# A helical minibinder against a DUF3081 protein

The target is a DUF3081 domain-containing protein from Gammaproteobacteria.

Target sequence: MTHHWATRDALLLFDVIVSTGQYSEGARELSGIRAWHDYDGYTCWLSFKDLTLTITFHGGLLIECDHKQTRDEFDQQGRHLLATRKARR

Starting binder, 71 residues: PFTEEEKKFLELAKTNAYKLWLFAMEVGPELAKALADFVEKHRKGEATEKDEERFIKVLRKNAPGKPPPFQ

The predicted pose of the binder on its target:
Amino acid sequence: MTHHWATRDALLLFDVIVSTGQYSEGARELSGIRAWHDYDGYTCWLSFKDLTLTITFHGGLLIECDHKQTRDEFDQQGRHLLATRKARR
Amino acid sequence: PFTEEEKKFLELAKTNAYKLWLFAMEVGPELAKALADFVEKHRKGEATEKDEERFIKVLRKNAPGKPPPFQ
Repeated sequence: MTHHWATRDALLLFDVIVSTGQYSEGARELSGIRAWHDYDGYTCWLSFKDLTLTITFHGGLLIECDHKQTRDEFDQQGRHLLATRKARR
Repeated sequence: PFTEEEKKFLELAKTNAYKLWLFAMEVGPELAKALADFVEKHRKGEATEKDEERFIKVLRKNAPGKPPPFQ
């Protein structure tokens, strides 16, 4: 089942990972999701296995993924991280 | 002249735009559009003080009294 990502939720997920993830090779990583941005934060990327999610101010959201199973795993993990973020204060 | 808080908003728009984008989406679409317009000009090297004033005017209208989203 494919989850529709609003740009706001993708940015929130991005923020969770860059704020709490472990740094490795130019990105932050949490629960298998890597996050990085360009020098000023205009473009943000998330990756998970062969999935790449690109977030930009002008173009919104682009998801590239070869396998539905990977997309489903990403959607589940991302929704879990967002739910855990909202439960924390 | 800009207040100290308004200067912080401008600094975020120039150096860590995604955090201010999150803030603008919570506030509303008018601010989100104004932010996108300003950031795009800034990245091109075309942003002027008038562009900063335009963004801040929209910020004052849409988010009066709200502090910058940085902690």

The structures and effects on binding described here are a prediction model's plausible guesses, and none has been measured.

The binder docks with its second and third helices. On helix 2, Y18, W21, L22 and M25 gather around target L11, while K19 and E26 form salt bridges with target D15 and R8. The backbones of binder A17 and Y18 hydrogen-bond to target loop residues D40 and G41. Helix 3 rests against target Y42 and F57, and its R43 pairs with target D38 and D40.

Each trial mutates the parent sequence, meaning the best binder so far.

## Trial 1: M25Y

Binder M25, on helix 2, lies against target T7, R8 and L11. Tyrosine performs about equally in silico and is not adopted. It touches target R8 and L11 but not T7, while contacts with target T56 and H58 appear elsewhere. The ring seems to be accommodated without net benefit.

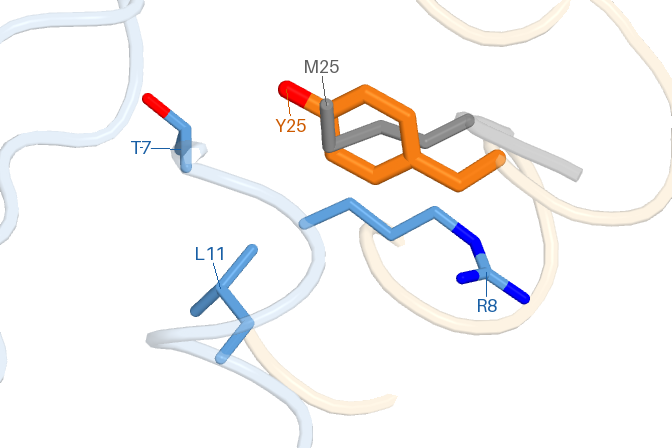
Binder M25Y near target T7, R8 and L11, with the old side chain gray, the new one orange and target residues blue. Each close-up shows one of several predicted models, with close polar atoms joined by dashes; the text counts only contacts that most of the models share.

## Trial 2: Y18A

Binder Y18, on helix 2, nestles among target L11, F14, D15, H37 and C44 and hydrogen-bonds to D15. Alanine is predicted to weaken binding, and the variant cannot be placed reliably. A methyl group probably leaves this pocket underfilled. Tyrosine stays.

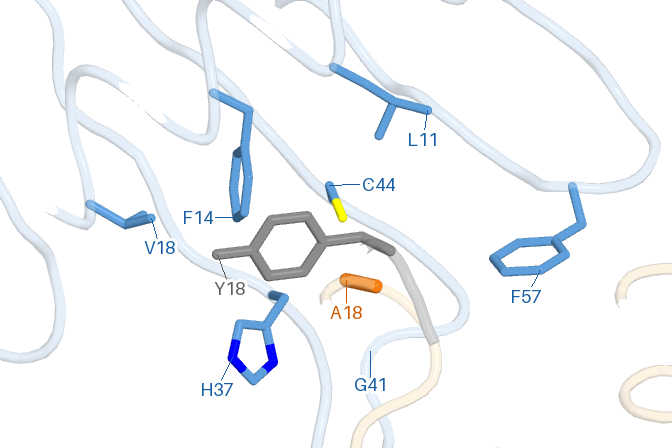
Binder Y18A among target L11, F14, H37 and C44.

## Trial 3: R43I

On helix 3, binder R43 forms salt bridges with target D38 and D40 and leans on Y42. The isoleucine variant underperforms in silico and is dropped. Its docking is uncertain, plausibly because a short, uncharged side chain cannot complement the acidic loop.

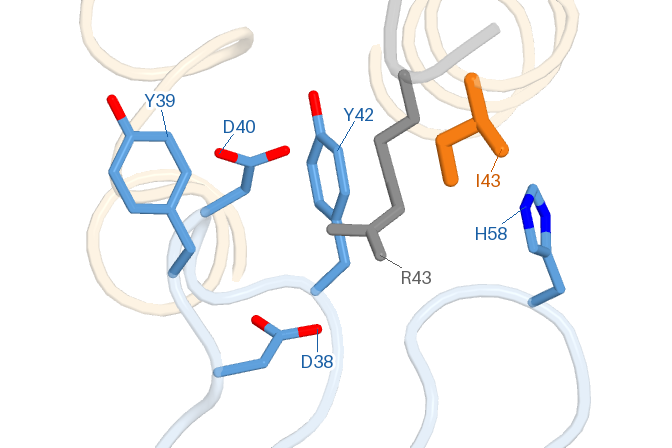
Binder R43I beside target D38, D40 and Y42.

## Trial 4: Y18E

Glutamate replaces the binder ring that sits against target L11, F14, D15, H37 and C44. The mutation is expected to hurt badly and is rejected. No dependable pose emerges, but a likely cost is the lost packing combined with a negative charge near target D15.

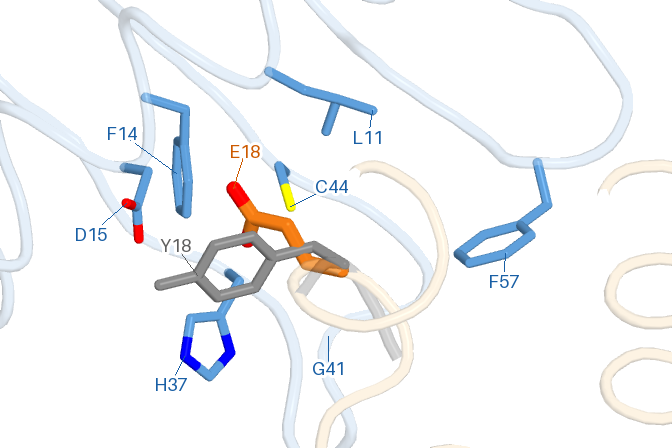
Binder Y18E laid onto the parent's pose, near target L11, F14, D15 and H37.

## Trial 5: K19F and R43M

Binder K19 pairs with target D15, and binder R43 with target D38 and D40. Replacing both is predicted to weaken binding greatly, so neither mutation is kept. The binding mode is unresolved. Removing positive charges opposite acidic residues may be responsible, although the two effects cannot be separated.

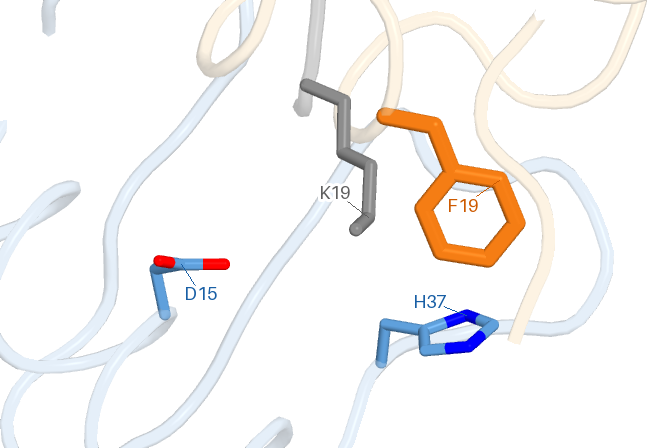
Binder K19F near target D15 and H37.

## Trial 6: W21F

Binder W21, on helix 2, contacts target L11 and F57. Predicted binding is about the same with phenylalanine, and the parent sequence stands. The smaller ring reaches both residues, suggesting that tryptophan's full bulk is unnecessary.

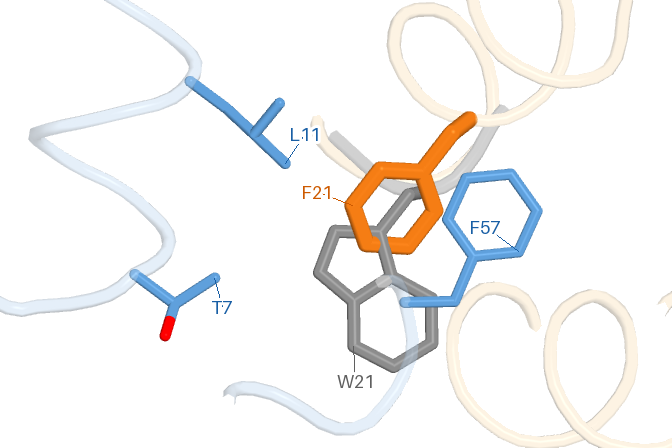
Binder W21F with target T7, L11 and F57.

## Trial 7: Y18W

A larger ring replaces binder Y18 in the pocket lined by target L11, F14, D15, H37 and C44. This variant outperforms the parent sequence in silico, and Y18W is carried forward.

Tryptophan retains those neighbors and the backbone hydrogen bond, and adds packing against target V18 and G41. Fuller occupation of the pocket apparently outweighs the losses at target D15: the tyrosine's hydrogen bond, the salt bridge from binder K19 and the contact from binder L22.

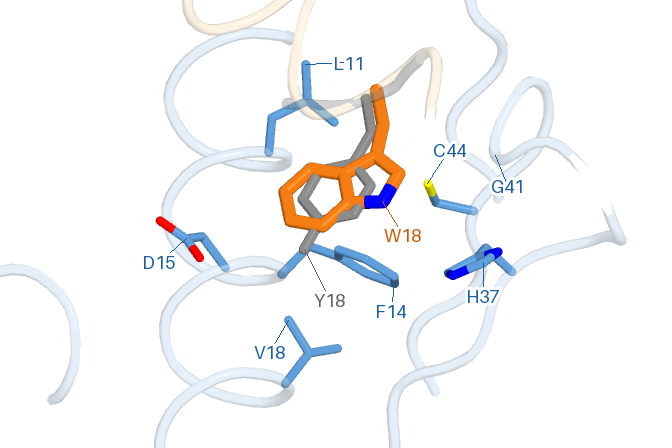
Binder Y18W among target L11, F14, D15, V18, H37, G41 and C44.

## Trial 8: V39L and R43L

On helix 3, binder V39 touches target Y42 and F57, while binder R43 engages target D38, D40 and Y42. The double mutant underperforms by a wide margin in silico and is discarded. It has no trustworthy placement. Lost salt bridges are a plausible cause, though crowding by the larger residue at position 39 could contribute.

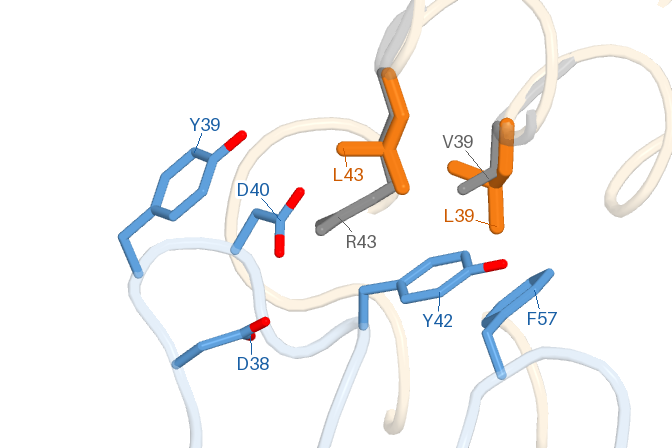
Binder V39L and R43L laid onto the parent's pose, near target D38, D40, Y42 and F57.

## Trial 9: E26Q and R43L

Binder E26 forms a salt bridge with target R8, as binder R43 does with target D38 and D40. Together the mutations are expected to hurt severely, and the parent sequence is retained. The complex is not predicted with confidence. Both sites lose their charge pairing, and this trial alone cannot say which matters more.

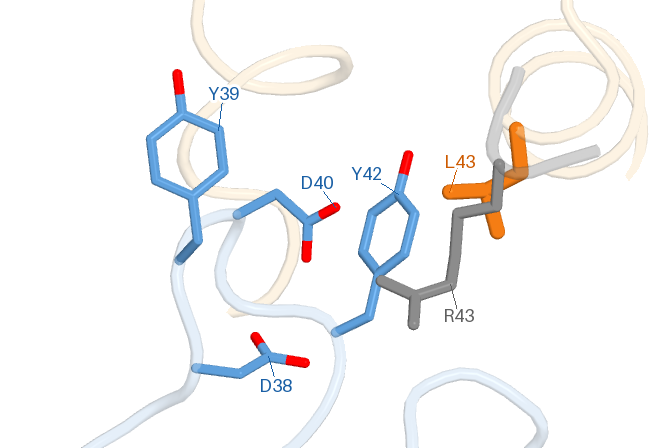
Binder R43L beside target D38, Y39, D40 and Y42.

## Trial 10: L22I

Binder L22, on helix 2, now rests on target L12. Isoleucine is predicted to weaken binding and is not kept. It touches target L11 instead, while binder W18 loses its contact there. Branching closer to the backbone may disturb the neighboring tryptophan's fit.

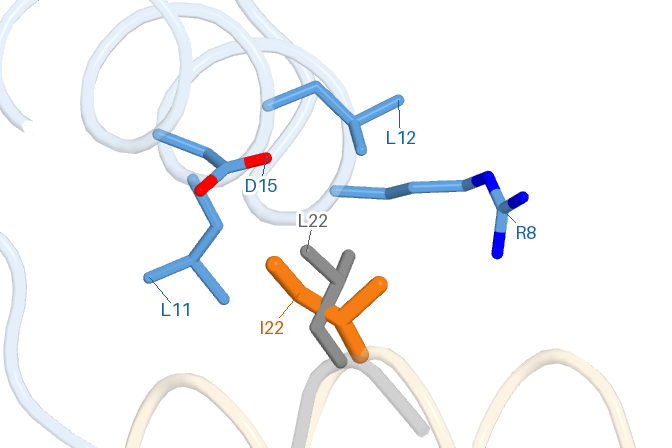
Binder L22I near target R8, L11, L12 and D15.

## Trial 11: E26Q

This mutation neutralizes binder E26, the helix 2 partner of target R8. It makes little difference in silico, and glutamate remains. Glutamine only grazes the arginine, so this salt bridge appears dispensable. That points to R43L as the main liability in trial 9.

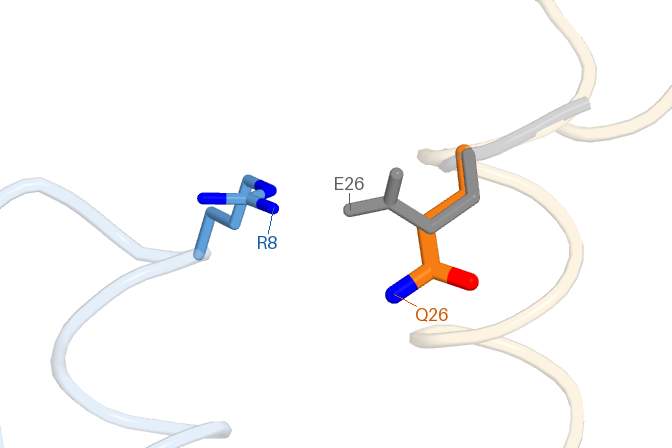
Binder E26Q opposite target R8.

## Trial 12: V39A

Binder V39 sits against the rings of target Y42 and F57. Trimming it to alanine is expected to hurt, so valine stays. Alanine still touches both rings, and binder L22 gains contact with target D15. However, binder E40 loses its hydrogen bond to target Y42, and binder W18 parts from target L11. The smaller residue may let the helices settle less favorably.

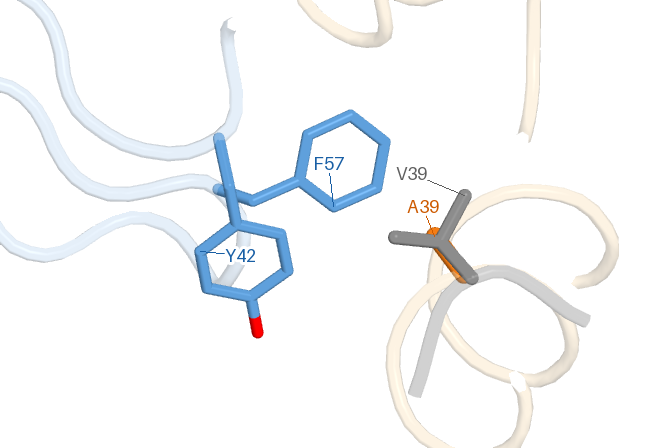
Binder V39A with target Y42 and F57.

## Trial 13: K14N

Binder K14, on helix 1, merely brushes target D40. Asparagine leaves predicted binding essentially unchanged and is not adopted. It skims target Y39 and D40, as befits a peripheral position. Binder W18 and E40 lose packing against target L11 and Y42, respectively, so such losses do not always carry a penalty.

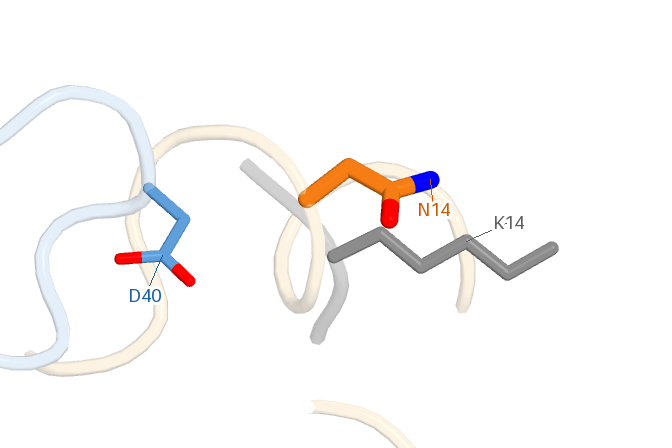
Binder K14N near target D40.

## Trial 14: E26D and A36R

Binder E26 pairs with target R8, while binder A36, on helix 3, scarcely reaches target F57. The combination is predicted to strengthen binding, and both mutations enter the parent sequence.

Aspartate preserves the salt bridge, and the new arginine lies against target F57 and H58. This wider coverage of the loop could explain the gain, but neither mutation is tested alone.

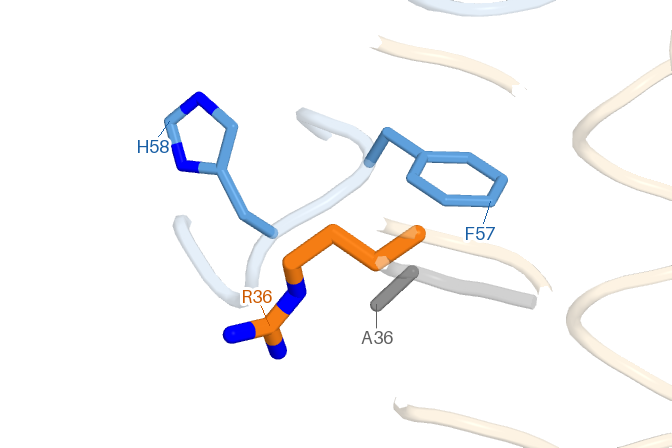
Binder A36R beside target F57 and H58.

## Trial 15: W21K

In the current parent sequence, binder W21 spreads across target T7, L11, T56, F57, H58 and G59. Lysine outperforms it by a large margin in silico and is carried forward.

The lysine still contacts target L11 and F57 and adds a hydrogen bond to the F57 backbone, while binder M25 gains contact with target T7. Lysine's hydrocarbon stem probably supplies enough packing, while its amine satisfies a backbone carbonyl that neither aromatic residue engages in this way.

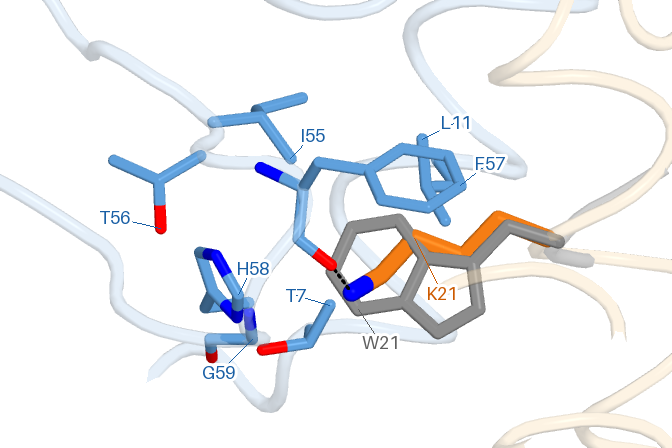
Binder W21K among target T7, L11, T56, F57, H58 and G59.

## Trial 16: W18Y

Binder W18, which touches target L11, F14, D15, V18, H37, G41 and C44, reverts to tyrosine. The reversion underperforms in silico, and tryptophan stays. Tyrosine recovers the hydrogen bond to target D15 but gives up packing against V18, H37 and G41. As in trial 7, filling the pocket seems worth more than that bond.

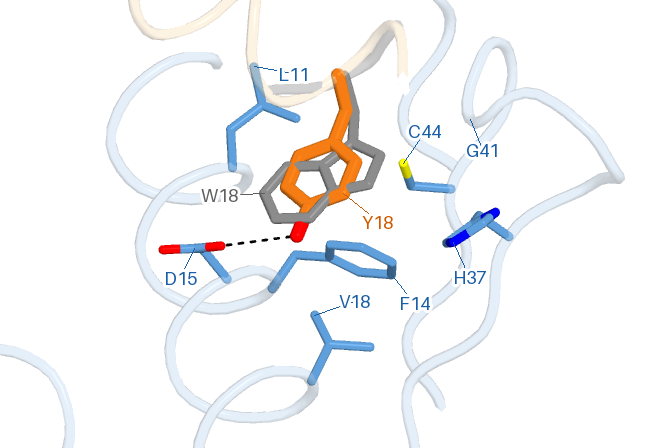
Binder W18Y with target L11, F14, D15, V18 and H37.

## Trial 17: T15Q and E40Q

Binder T15, on helix 1, lightly touches target H37, Y39, D40 and G41. Binder E40, on helix 3, leans on target Y42 and hydrogen-bonds to it. The paired mutations are predicted to weaken binding sharply and are rejected.

Both glutamines make only glancing contacts, the hydrogen bond disappears, and binder R43 loses packing against target D40. A looser hold on this loop is a reasonable explanation, though neither mutation can be blamed individually.

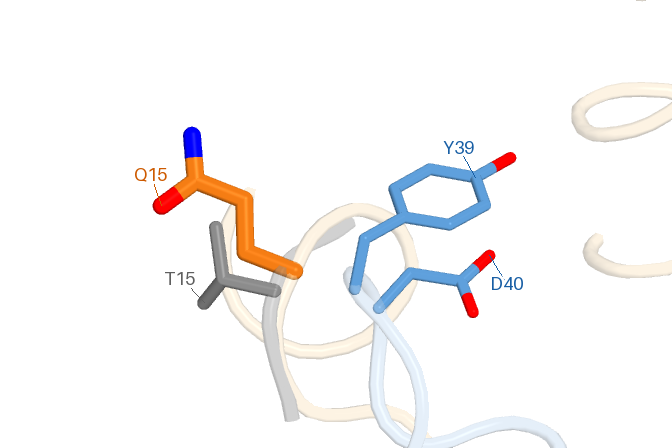
Binder T15Q near target Y39 and D40.

## Trial 18: W18T

Threonine replaces binder W18 in the pocket around target L11, F14, H37 and C44. This is expected to hurt greatly, and the parent sequence is kept. The variant's position on the target is uncertain. Like alanine, threonine is presumably too small to stand in for an aromatic ring.

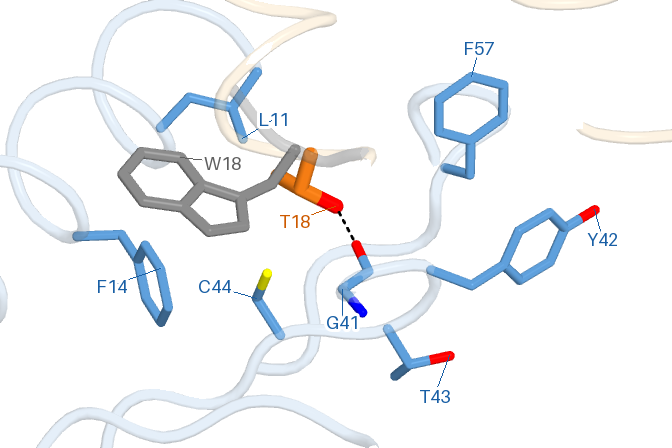
Binder W18T near target L11, F14, G41 and C44.

## Trial 19: L22I

Binder L22 now contacts target L11 and L12. Isoleucine underperforms in silico in this background too, so leucine remains. The new residue keeps both neighbors, but binder W18 again loses target L11. Binder W18 and K19 gain polar contacts with target D15, and binder R43 shifts its packing from target D40 to Y39. These mixed changes do not clearly explain the result, and isoleucine's lower helix propensity may contribute.

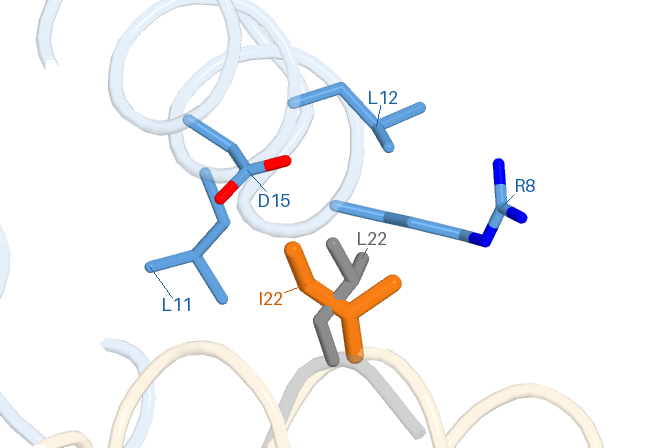
Binder L22I beside target R8, L11, L12 and D15.

## The resulting design

The best design overall carries Y18W, W21K, E26D and A36R. It far outperforms the starting binder in silico, and its interface is predicted with confidence.

Final sequence: PFTEEEKKFLELAKTNAWKLKLFAMDVGPELAKALRDFVEKHRKGEATEKDEERFIKVLRKNAPGKPPPFQ

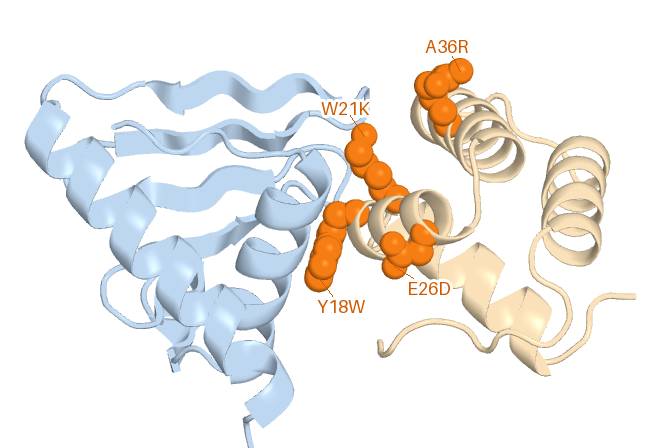
The whole final complex, with the target pale blue, the binder pale orange and side chains that differ from the start as orange spheres.

## What this target wants from a binder

On binder helix 2, the predictions favor a large aromatic residue at position 18, preferably tryptophan, to fill the pocket around target F14, H37 and C44. Nearby, binder residues 16 to 18 make backbone hydrogen bonds to target D40 and G41. Position 21 does best with lysine, which combines packing with a hydrogen bond to the backbone of target F57, and position 22 prefers leucine against target L11 and L12.

On helix 3, the predictions favor arginine at position 43, facing target D38 and D40, and valine at 39, against target Y42 and F57. Arginine at 36 and glutamate at 40 also look useful, although the evidence comes from paired mutations. Binder positions 14, 25 and 26 tolerate the single substitutions tried.

The changes to avoid, by these predictions, are small or acidic residues at binder position 18, isoleucine at 22, alanine at 39 and hydrophobic replacements for the arginine at 43.